# Side-chain swaps in a minibinder against inorganic diphosphatase

A lone tyrosine is the only aromatic residue in the site considered here, on inorganic diphosphatase from Alphaproteobacteria. Its loop shares the site with a short stretch of strand and a helix rich in lysine and arginine.

Target sequence: MARSKLLLELEPYDKKSGALRVIIETPKGSRNKYDYDPDSDTFELAKVLPEGMNFPFDFGFVPSTLAPDGDPLDVLVLTDAPAVPGCTLKARPLGAIEARQKEKGSDWIRNDRLIALAERARVHDSARSLDDLGPHVLKDIKGFFINYNRLFDKQFECIKDVGPKRAARLIEDAQKLFRKKH

Starting minibinder, 63 residues: GERERRLAYESLRLVRRGLRRVPKGTEDYEMLEFLEEIVERKLREEDFTETDAAMIAYEAQFY

Predicted complex (target, then binder):
């Protein structure tokens, strides 16, 4: 009997094209936050945001990675239209927002957000780094996560914006941590 | 194996071509240096794969 392959264990880069693979959990524009549940192999409604608050871009993860918080490495993907929960797509990293998060009564933990451009995007299709996105995109993303985390009794602090080289290192490190634990 | 080693050398050729084209001191140059480091390290560790070669080729096409 063939074994199923969980979305968490897919190759982080597409073997044919070499592009980064991202599994989308929560679509751009959604008030609903969906999380992948590997035990049931489904996407569950985890949180509902207040009226008027929506995810600014498609939000998902890179498979076969592990971040310090124990979850896969998070990615915001710039697309022209919302994806759907469970959609896989190919993307090119533009950089990351290095950040940390704190729950009440706990220590700070790194909680970085990769920023990537969907391979087939028409908007921003020439972007190669975060500097190519203009000042509003990153400001809006940062404001969203600060407010989002506060809503759920967490602090989110942006440390710095980093370019493609550092983003690639973050992915490499997350792959190493995943291989170590699995 | 021999195939993976050949792919690693081809990947180095692509990255090094980019390093000759891109001005030193730019973020593009630094990215190419990082890619070179990855290929060299994985070659030494006998850990370079076909997927690594695809990723390098994907990134190198922009330079």
């Amino acid at each position: 009997m063939a074994r199923s392959k969980l979305l968490l264990e897919l190759e982080p880069y597409d073997k044919k094209s070499g592009a980064l693979r991202v599994i989308i959990e929560t679509p751009k524009g959604s008030r609903n936050k969906y999380d992948y549940d590997p035990d049931s192999d489904t996407f569950e409604l985890a949180k509902v945001l207040p009226e008027g608050m929506n995810f600014p871009f498609d939000f998902g993860f890179v498979p076969s990675t592990l971040a310090p918080d124990g979850d896969p490495l998070d990615v915001l993907v710039l697309t022209d239209a919302p994806a759907v929960p469970g959609c896989t797509l190919k993307a090119r990293p533009l950089g990351a927002i290095e950040a940390r998060q704190k729950e009440k009564g706990s220590d700070w933990i790194r909680n970085d957000r990769l920023i990537a451009l969907a391979e087939r995007a028409r908007v921003h299709d020439s972007a190669r780094s975060l500097d190519d996105l203009g000042p509003h995109v990153l400001k809006d993303i940062k404001g969203f996560f600060i407010n989002y985390n506060r809503l759920f009794d967490k602090q989110f602090e942006c440390i710095k914006d980093v370019g493609p080289k550092r983003a690639a290192r973050l992915i490499e490190d997350a792959q190493k941590l995943f291989r170590k634990k699995h | 194996g021999e195939r993976e080693r050949r792919l690693a050398y081809e990947s180095l050729r692509l990255v090094r071509r980019g390093l000759r084209r891109v001005p030193k001191g730019t973020e593009d140059y630094e990215m190419l240096e990082f890619l070179e480091e990855i290929v060299e390290r994985k070659l030494r560790e006998e850990d370079f794969t076909e997927t690594d070669a695809a990723m390098i080729a994907y990134e190198a096409q922009f330079y």

All structures and effects described here are predicted, and none is measured. Each design makes swaps in the template, meaning the best binder so far, and is compared with it.

## Glu30Trp and Phe62His

Consider tryptophan in place of Glu30 and histidine in place of Phe62, which together greatly worsen predicted binding. In the template, Glu30 on helix 2 only grazes target Lys165, while Phe62 on helix 3 rests against target Arg92 and Arg128, with a backbone hydrogen bond to the latter. The design has no reliable pose, so neither swap can be singled out.

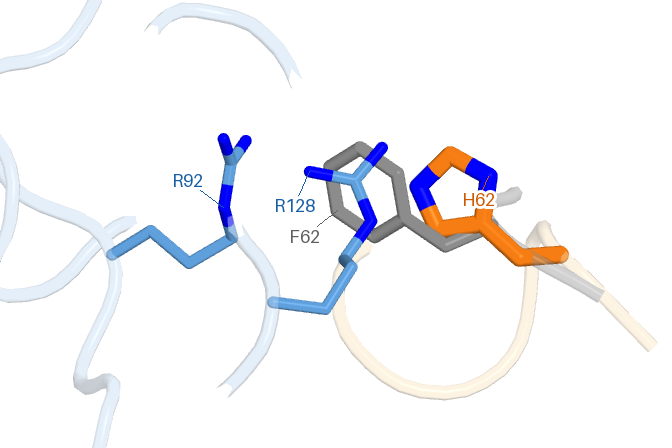
Histidine in place of Phe62 near target Arg92 and Arg128, with the old side chain gray, the new one orange and target residues blue. Here and below, any dashes link polar atoms that lie close in one sampled model; the text goes by what most predictions agree on, which may be fewer bonds.

## Arg41Asn and Phe62Tyr

With asparagine in place of Arg41 and tyrosine in place of Phe62, predicted binding holds. On helix 2, position 41 gives up its salt bridge to target Glu172, against which binder Ile38 now settles. Tyr62 keeps only the packing against target Arg128. Relief of the repulsion between Arg41 and target Lys176 may help offset the losses. Neither swap is kept.

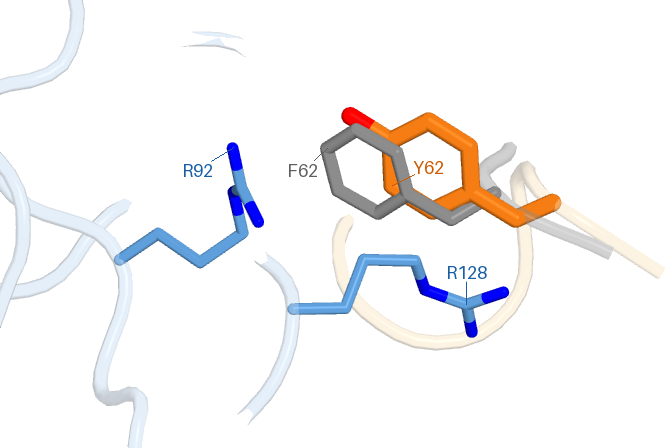
Tyrosine in place of Phe62, with target Arg92 and Arg128.

## Arg41Tyr and Met55Ile

The design with tyrosine in place of Arg41 and isoleucine in place of Met55 is modelled as a poorer binder. Tyrosine cannot form the salt bridge to target Glu172, and branched isoleucine on helix 3 may fit target Tyr13 less well than flexible methionine does. Without a dependable pose, both explanations remain inferences.

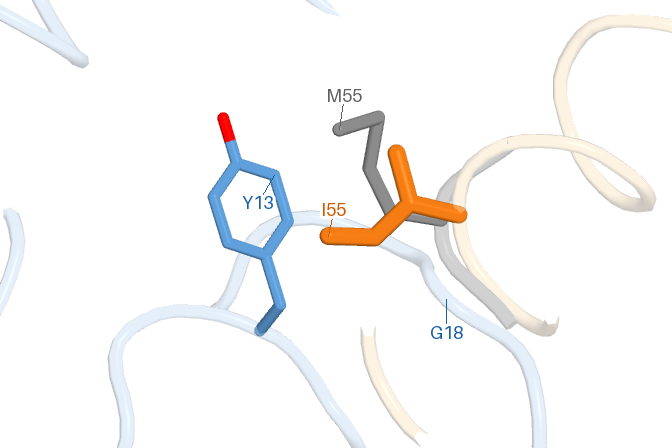
Isoleucine in place of Met55, with target Tyr13 and Gly18.

## Arg41Tyr and Phe62Ser

It seems that tyrosine in place of Arg41, joined by serine in place of Phe62, is highly unfavorable to predicted binding. The new contacts are uncertain. Besides removing the charge that pairs with target Glu172, the swaps remove the ring that lies against target Arg92 and Arg128, which serine is probably too small to replace.

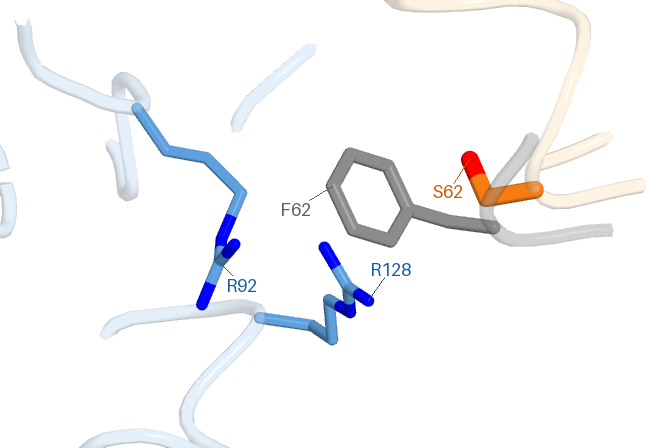
Serine in place of Phe62, with target Arg92 and Arg128.

## Met31Phe and Glu59Trp

With phenylalanine in place of Met31 and tryptophan in place of Glu59, the target is expected to be bound far better than by the template. Phe31 on helix 2 meets target Lys165 and Ala168, as methionine does. On helix 3, Glu59 scarcely reaches target Arg92, whereas Trp59 lies against target Pro164 and Ala168. Covering this nonpolar patch plausibly helps, although neither swap is tested alone.

Elsewhere, binder Glu27 gains packing and Asp28 a salt bridge with target Lys165, and binder Glu30 gains a backbone hydrogen bond to target Arg169. Binder Phe34 and Glu50 lose contact with target Lys165 and Lys15, respectively. This design becomes the template.

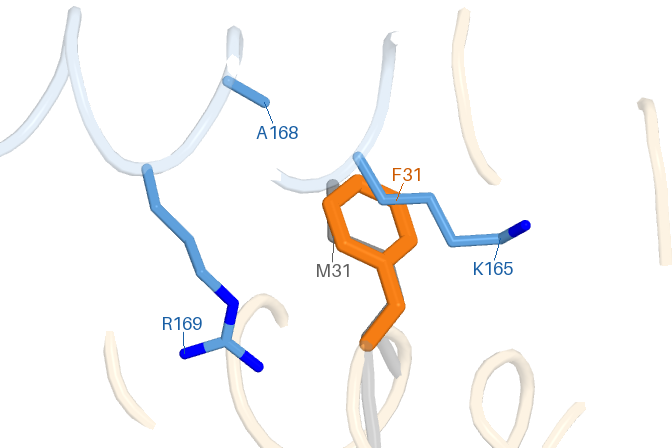
Phenylalanine in place of Met31, with the old binder laid onto the new pose beside target Lys165, Ala168 and Arg169.

## Phe48Met and Phe62Tyr

The effect of methionine in place of Phe48 and tyrosine in place of Phe62 on predicted target engagement is negligible. Position 48, in a loop, makes no lasting target contact with either side chain. Tyr62 leans on target Arg128, which Phe62 only brushes in this template, but this and several contact shifts elsewhere bring no net benefit. The template stands.

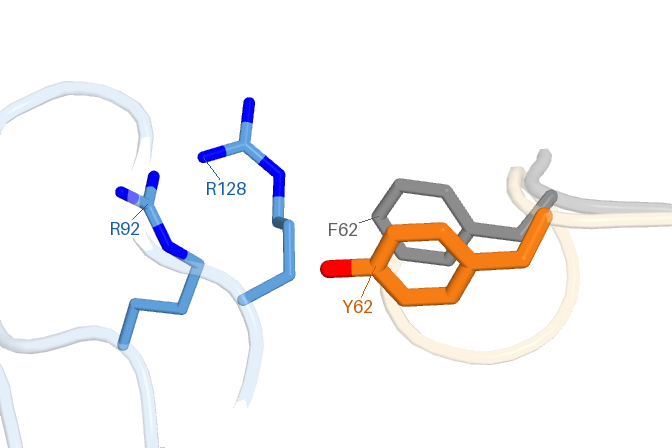
Tyrosine in place of Phe62, beside target Arg92 and Arg128.

## Arg17Glu and Phe34Leu

Consider glutamate in place of Arg17 and leucine in place of Phe34, a pair predicted to weaken binding sharply. Arg17 on helix 1 has no steady target partner, but Phe34 on helix 2 spans target Ala168, Arg169 and Glu172. Leucine may cover that surface less fully than a flat ring, though no reliable pose is available to show it.

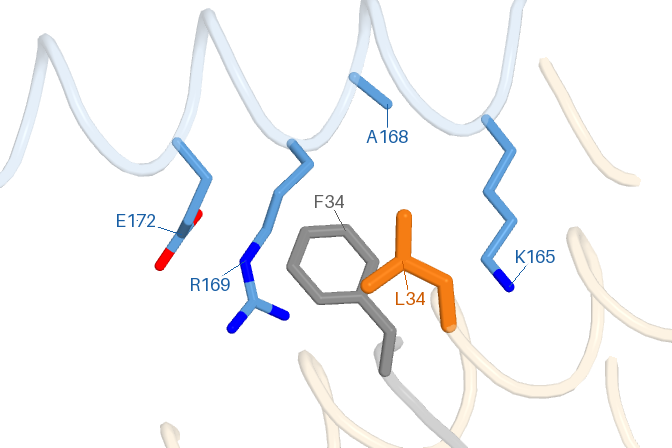
Leucine in place of Phe34, with target Lys165, Ala168, Arg169 and Glu172.

## Phe34Leu and Leu43Lys

When leucine in place of Phe34 comes with lysine in place of Leu43, computed binding worsens greatly and the binder cannot be placed with confidence. Leu43 on helix 2 makes no lasting target contact in the template. Suspicion again falls on removing the ring from the target helix, although the new lysine could also disturb the binder's fold.

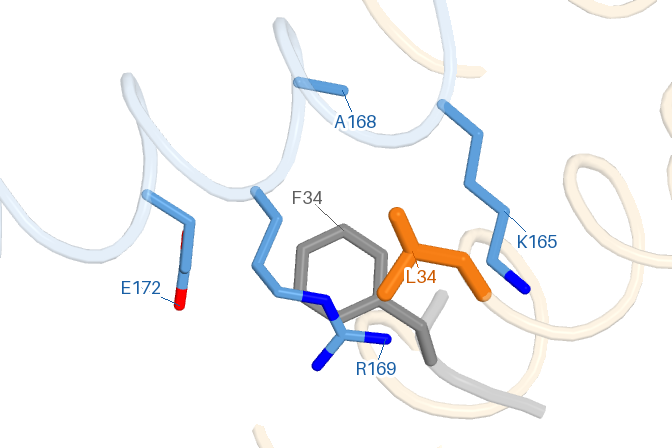
Leucine in place of Phe34, beside target Lys165, Ala168, Arg169 and Glu172.

## Lys24Glu and Phe62Tyr

The design with glutamate in place of Lys24 and tyrosine in place of Phe62 is predicted to bind about as well as the template. The charge reversal falls in a loop without steady target contact, and either ring at position 62 merely skims target Arg128, which may explain the tolerance. Binder Tyr58 trades target Arg92 for Ala19, among other shifts. Neither swap is carried forward.

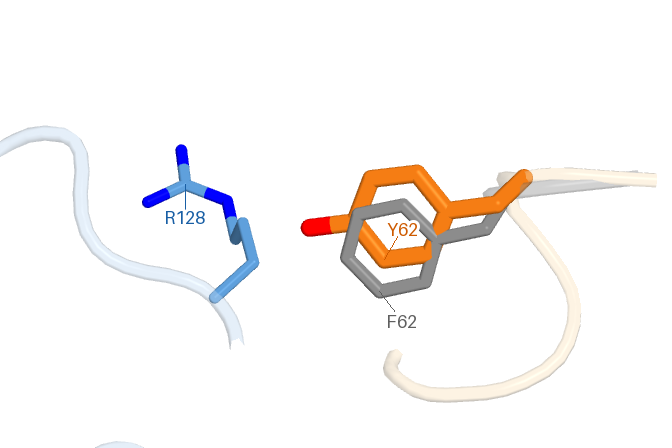
Tyrosine in place of Phe62, with target Arg128.

## Phe34Leu and Phe48Met

It seems that leucine in place of Phe34, with methionine in place of Phe48, is very unfavorable to modelled binding. No trustworthy pose emerges. Met48 is tolerated in an earlier design, whereas every design with Leu34 fares badly, so loss of the ring against target Ala168, Arg169 and Glu172 is the likelier cause.

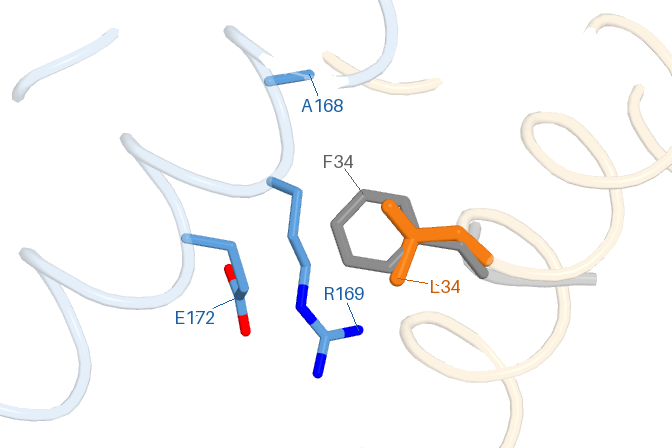
Leucine in place of Phe34, with target Ala168, Arg169 and Glu172.

## Glu27Arg and Ala54Leu

With arginine in place of Glu27 and leucine in place of Ala54, the target is expected to be bound far less well. In the template, Glu27 on helix 2 touches target Lys165, and Ala54 on helix 3 sits against target Lys15. Arginine may repel the first lysine, and leucine may crowd the loop bearing the second. The pose is too uncertain to decide.

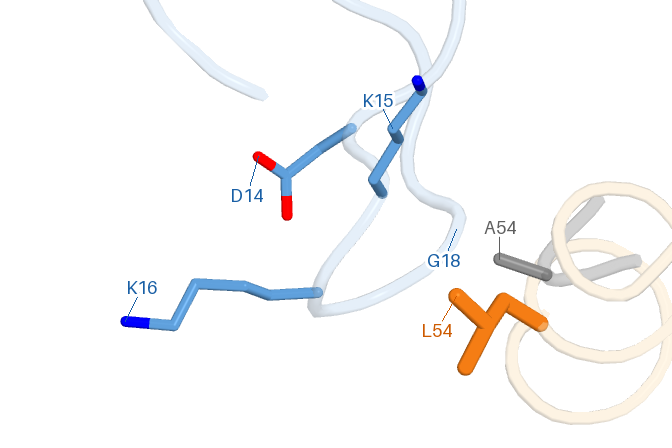
Leucine in place of Ala54, with target Asp14, Lys15, Lys16 and Gly18.

## Arg41Tyr and Tyr58Glu

The effect of tyrosine in place of Arg41 and glutamate in place of Tyr58 is a large drop in predicted engagement, with no dependable pose. The swaps remove both the salt bridge to target Glu172 and the helix 3 ring that covers target Gly18 and Arg92. Glutamate could in principle pair with that arginine, but any such attraction appears insufficient.

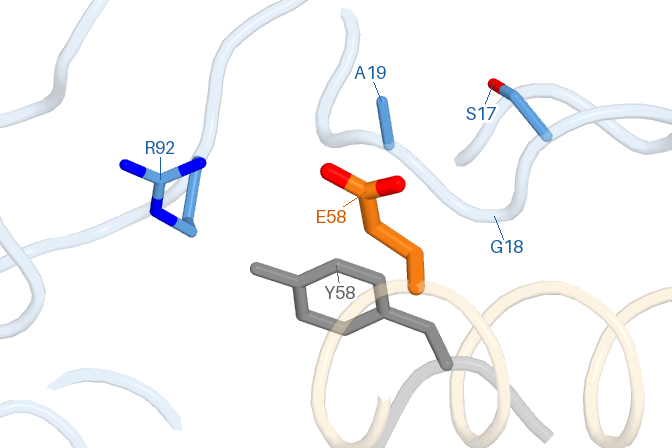
Glutamate in place of Tyr58, with target Ser17, Gly18, Ala19 and Arg92.

## Glu27Lys and Ala54Tyr

Consider lysine in place of Glu27 and tyrosine in place of Ala54, which together make predicted binding much worse and leave the pose unresolved. Again a positive charge is introduced near target Lys165 and a bulky side chain near target Lys15. Because these changes occur together both times, repulsion and crowding cannot be separated as explanations.

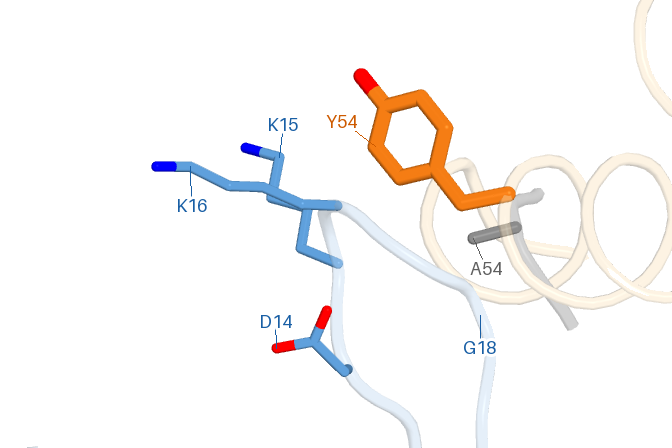
Tyrosine in place of Ala54, with target Asp14, Lys15, Lys16 and Gly18.

## Ala60Leu and Phe62Tyr

With leucine in place of Ala60 and tyrosine in place of Phe62, predicted binding improves greatly. Whereas Phe62 hardly reaches target Arg128, Tyr62 hydrogen-bonds to the backbone of target Pro93, lies against target Pro164 and makes a backbone hydrogen bond to target Lys165. Binder Glu50 regains its salt bridge to target Lys15, while binder Ala54 leaves that lysine and Phe31 leaves target Ala168.

Position 60 on helix 3 has no steady target contact before or after. Since earlier designs with Tyr62 bring no gain, Leu60 may adjust the binder's own packing so that tyrosine reaches new partners, but the contacts do not establish this. Both swaps enter the template.

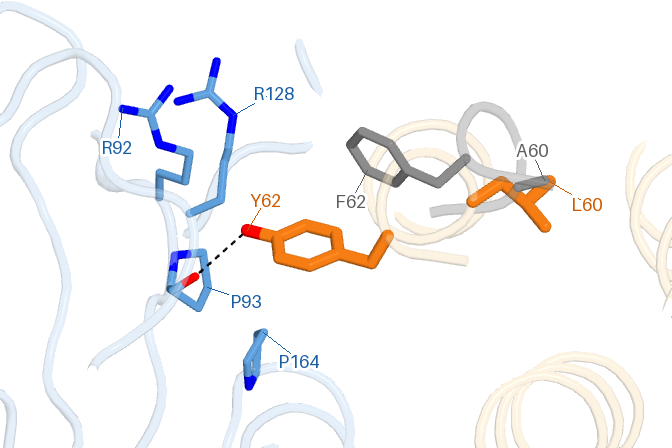
Tyrosine in place of Phe62 and leucine in place of Ala60, with the old binder laid onto the new pose beside target Arg92, Pro93, Arg128 and Pro164.

## Phe31His and Arg41Phe

The design with histidine in place of Phe31 and phenylalanine in place of Arg41 is modelled as a severely compromised binder. His31 still touches target Lys165, but Phe41 forfeits the salt bridge to target Glu172 and finds no other partner. Hydrogen bonds from binder Trp59 to target Tyr13 and from binder Tyr62 to target Lys165 also disappear, suggesting a disturbance that spreads to helix 3.

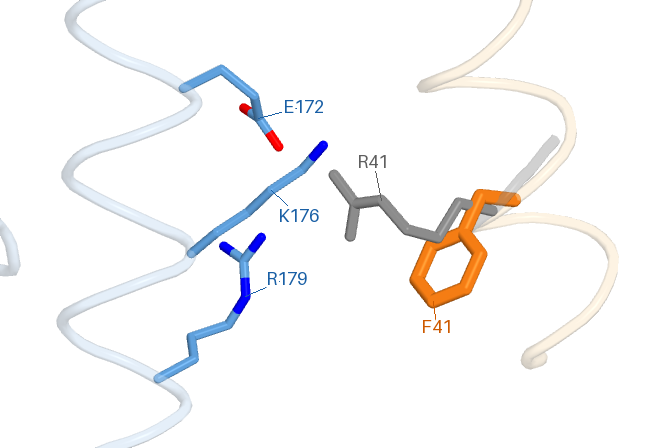
Phenylalanine in place of Arg41, with target Glu172, Lys176 and Arg179.

## Glu30Asp and Ile38Thr

It seems that aspartate in place of Glu30, with threonine in place of Ile38, is strongly unfavorable to predicted binding. Asp30 preserves the backbone hydrogen bond to target Arg169, but the smaller, more polar Thr38 only grazes target Glu172, where isoleucine packs. The Trp59 and Tyr62 hydrogen bonds lost in the preceding design vanish here too. Shorter side chains may seat helix 2 less securely, though neither swap is isolated.

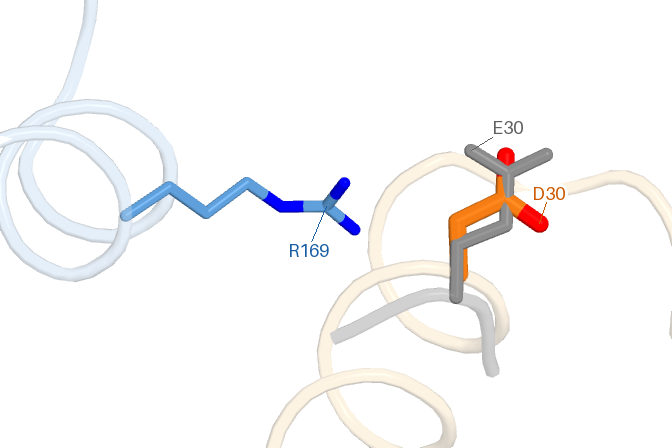
Aspartate in place of Glu30, with target Arg169.

## The resulting binder

The best design overall carries phenylalanine in place of Met31, tryptophan in place of Glu59, leucine in place of Ala60 and tyrosine in place of Phe62. It is predicted to bind far better than the starting minibinder, with a confidently modelled interface.

Final sequence: GERERRLAYESLRLVRRGLRRVPKGTEDYEFLEFLEEIVERKLREEDFTETDAAMIAYWLQYY

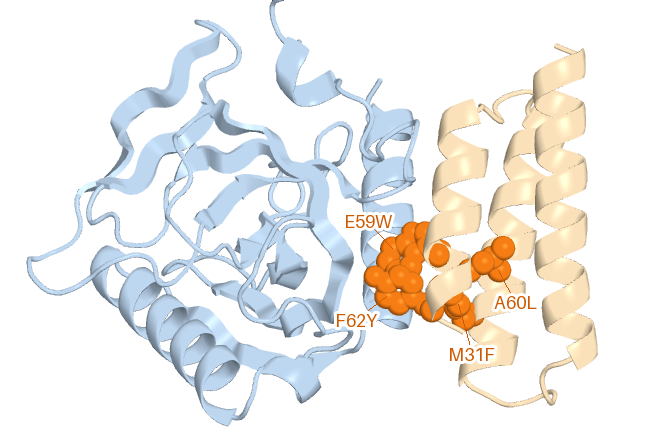
The whole final complex, with the target pale blue, the binder pale orange and side chains that differ from the start as orange spheres.

## What this target wants from a binder

The predictions favor aromatic side chains on two binder helices, flanked by complementary charges. On helix 2, Phe31, Phe34 and Ile38 cover the target helix from Lys165 to Glu172, with the strongest case for a ring at position 34. Acidic binder residues 27 and 28 meet target Lys165, and binder Arg41 pairs with target Glu172.

On helix 3, Trp59 and Tyr62 combine packing around target Pro164 with hydrogen bonding. Their gains come alongside Phe31 and Leu60, respectively, so each pair is best kept together. Binder Thr51, Met55 and Tyr58 line the target loop from Tyr13 to Ala19, where binder Glu50 pairs with target Lys15.

On the evidence of paired swaps, the predictions disfavor leucine at binder position 34, an aromatic ring at 41, a positive charge at 27 combined with bulk at 54, and shortening 30 and 38 together. Designs with histidine or serine at 62, histidine at 31, isoleucine at 55 or glutamate at 58 also fare worse, although their partner swaps may share the blame.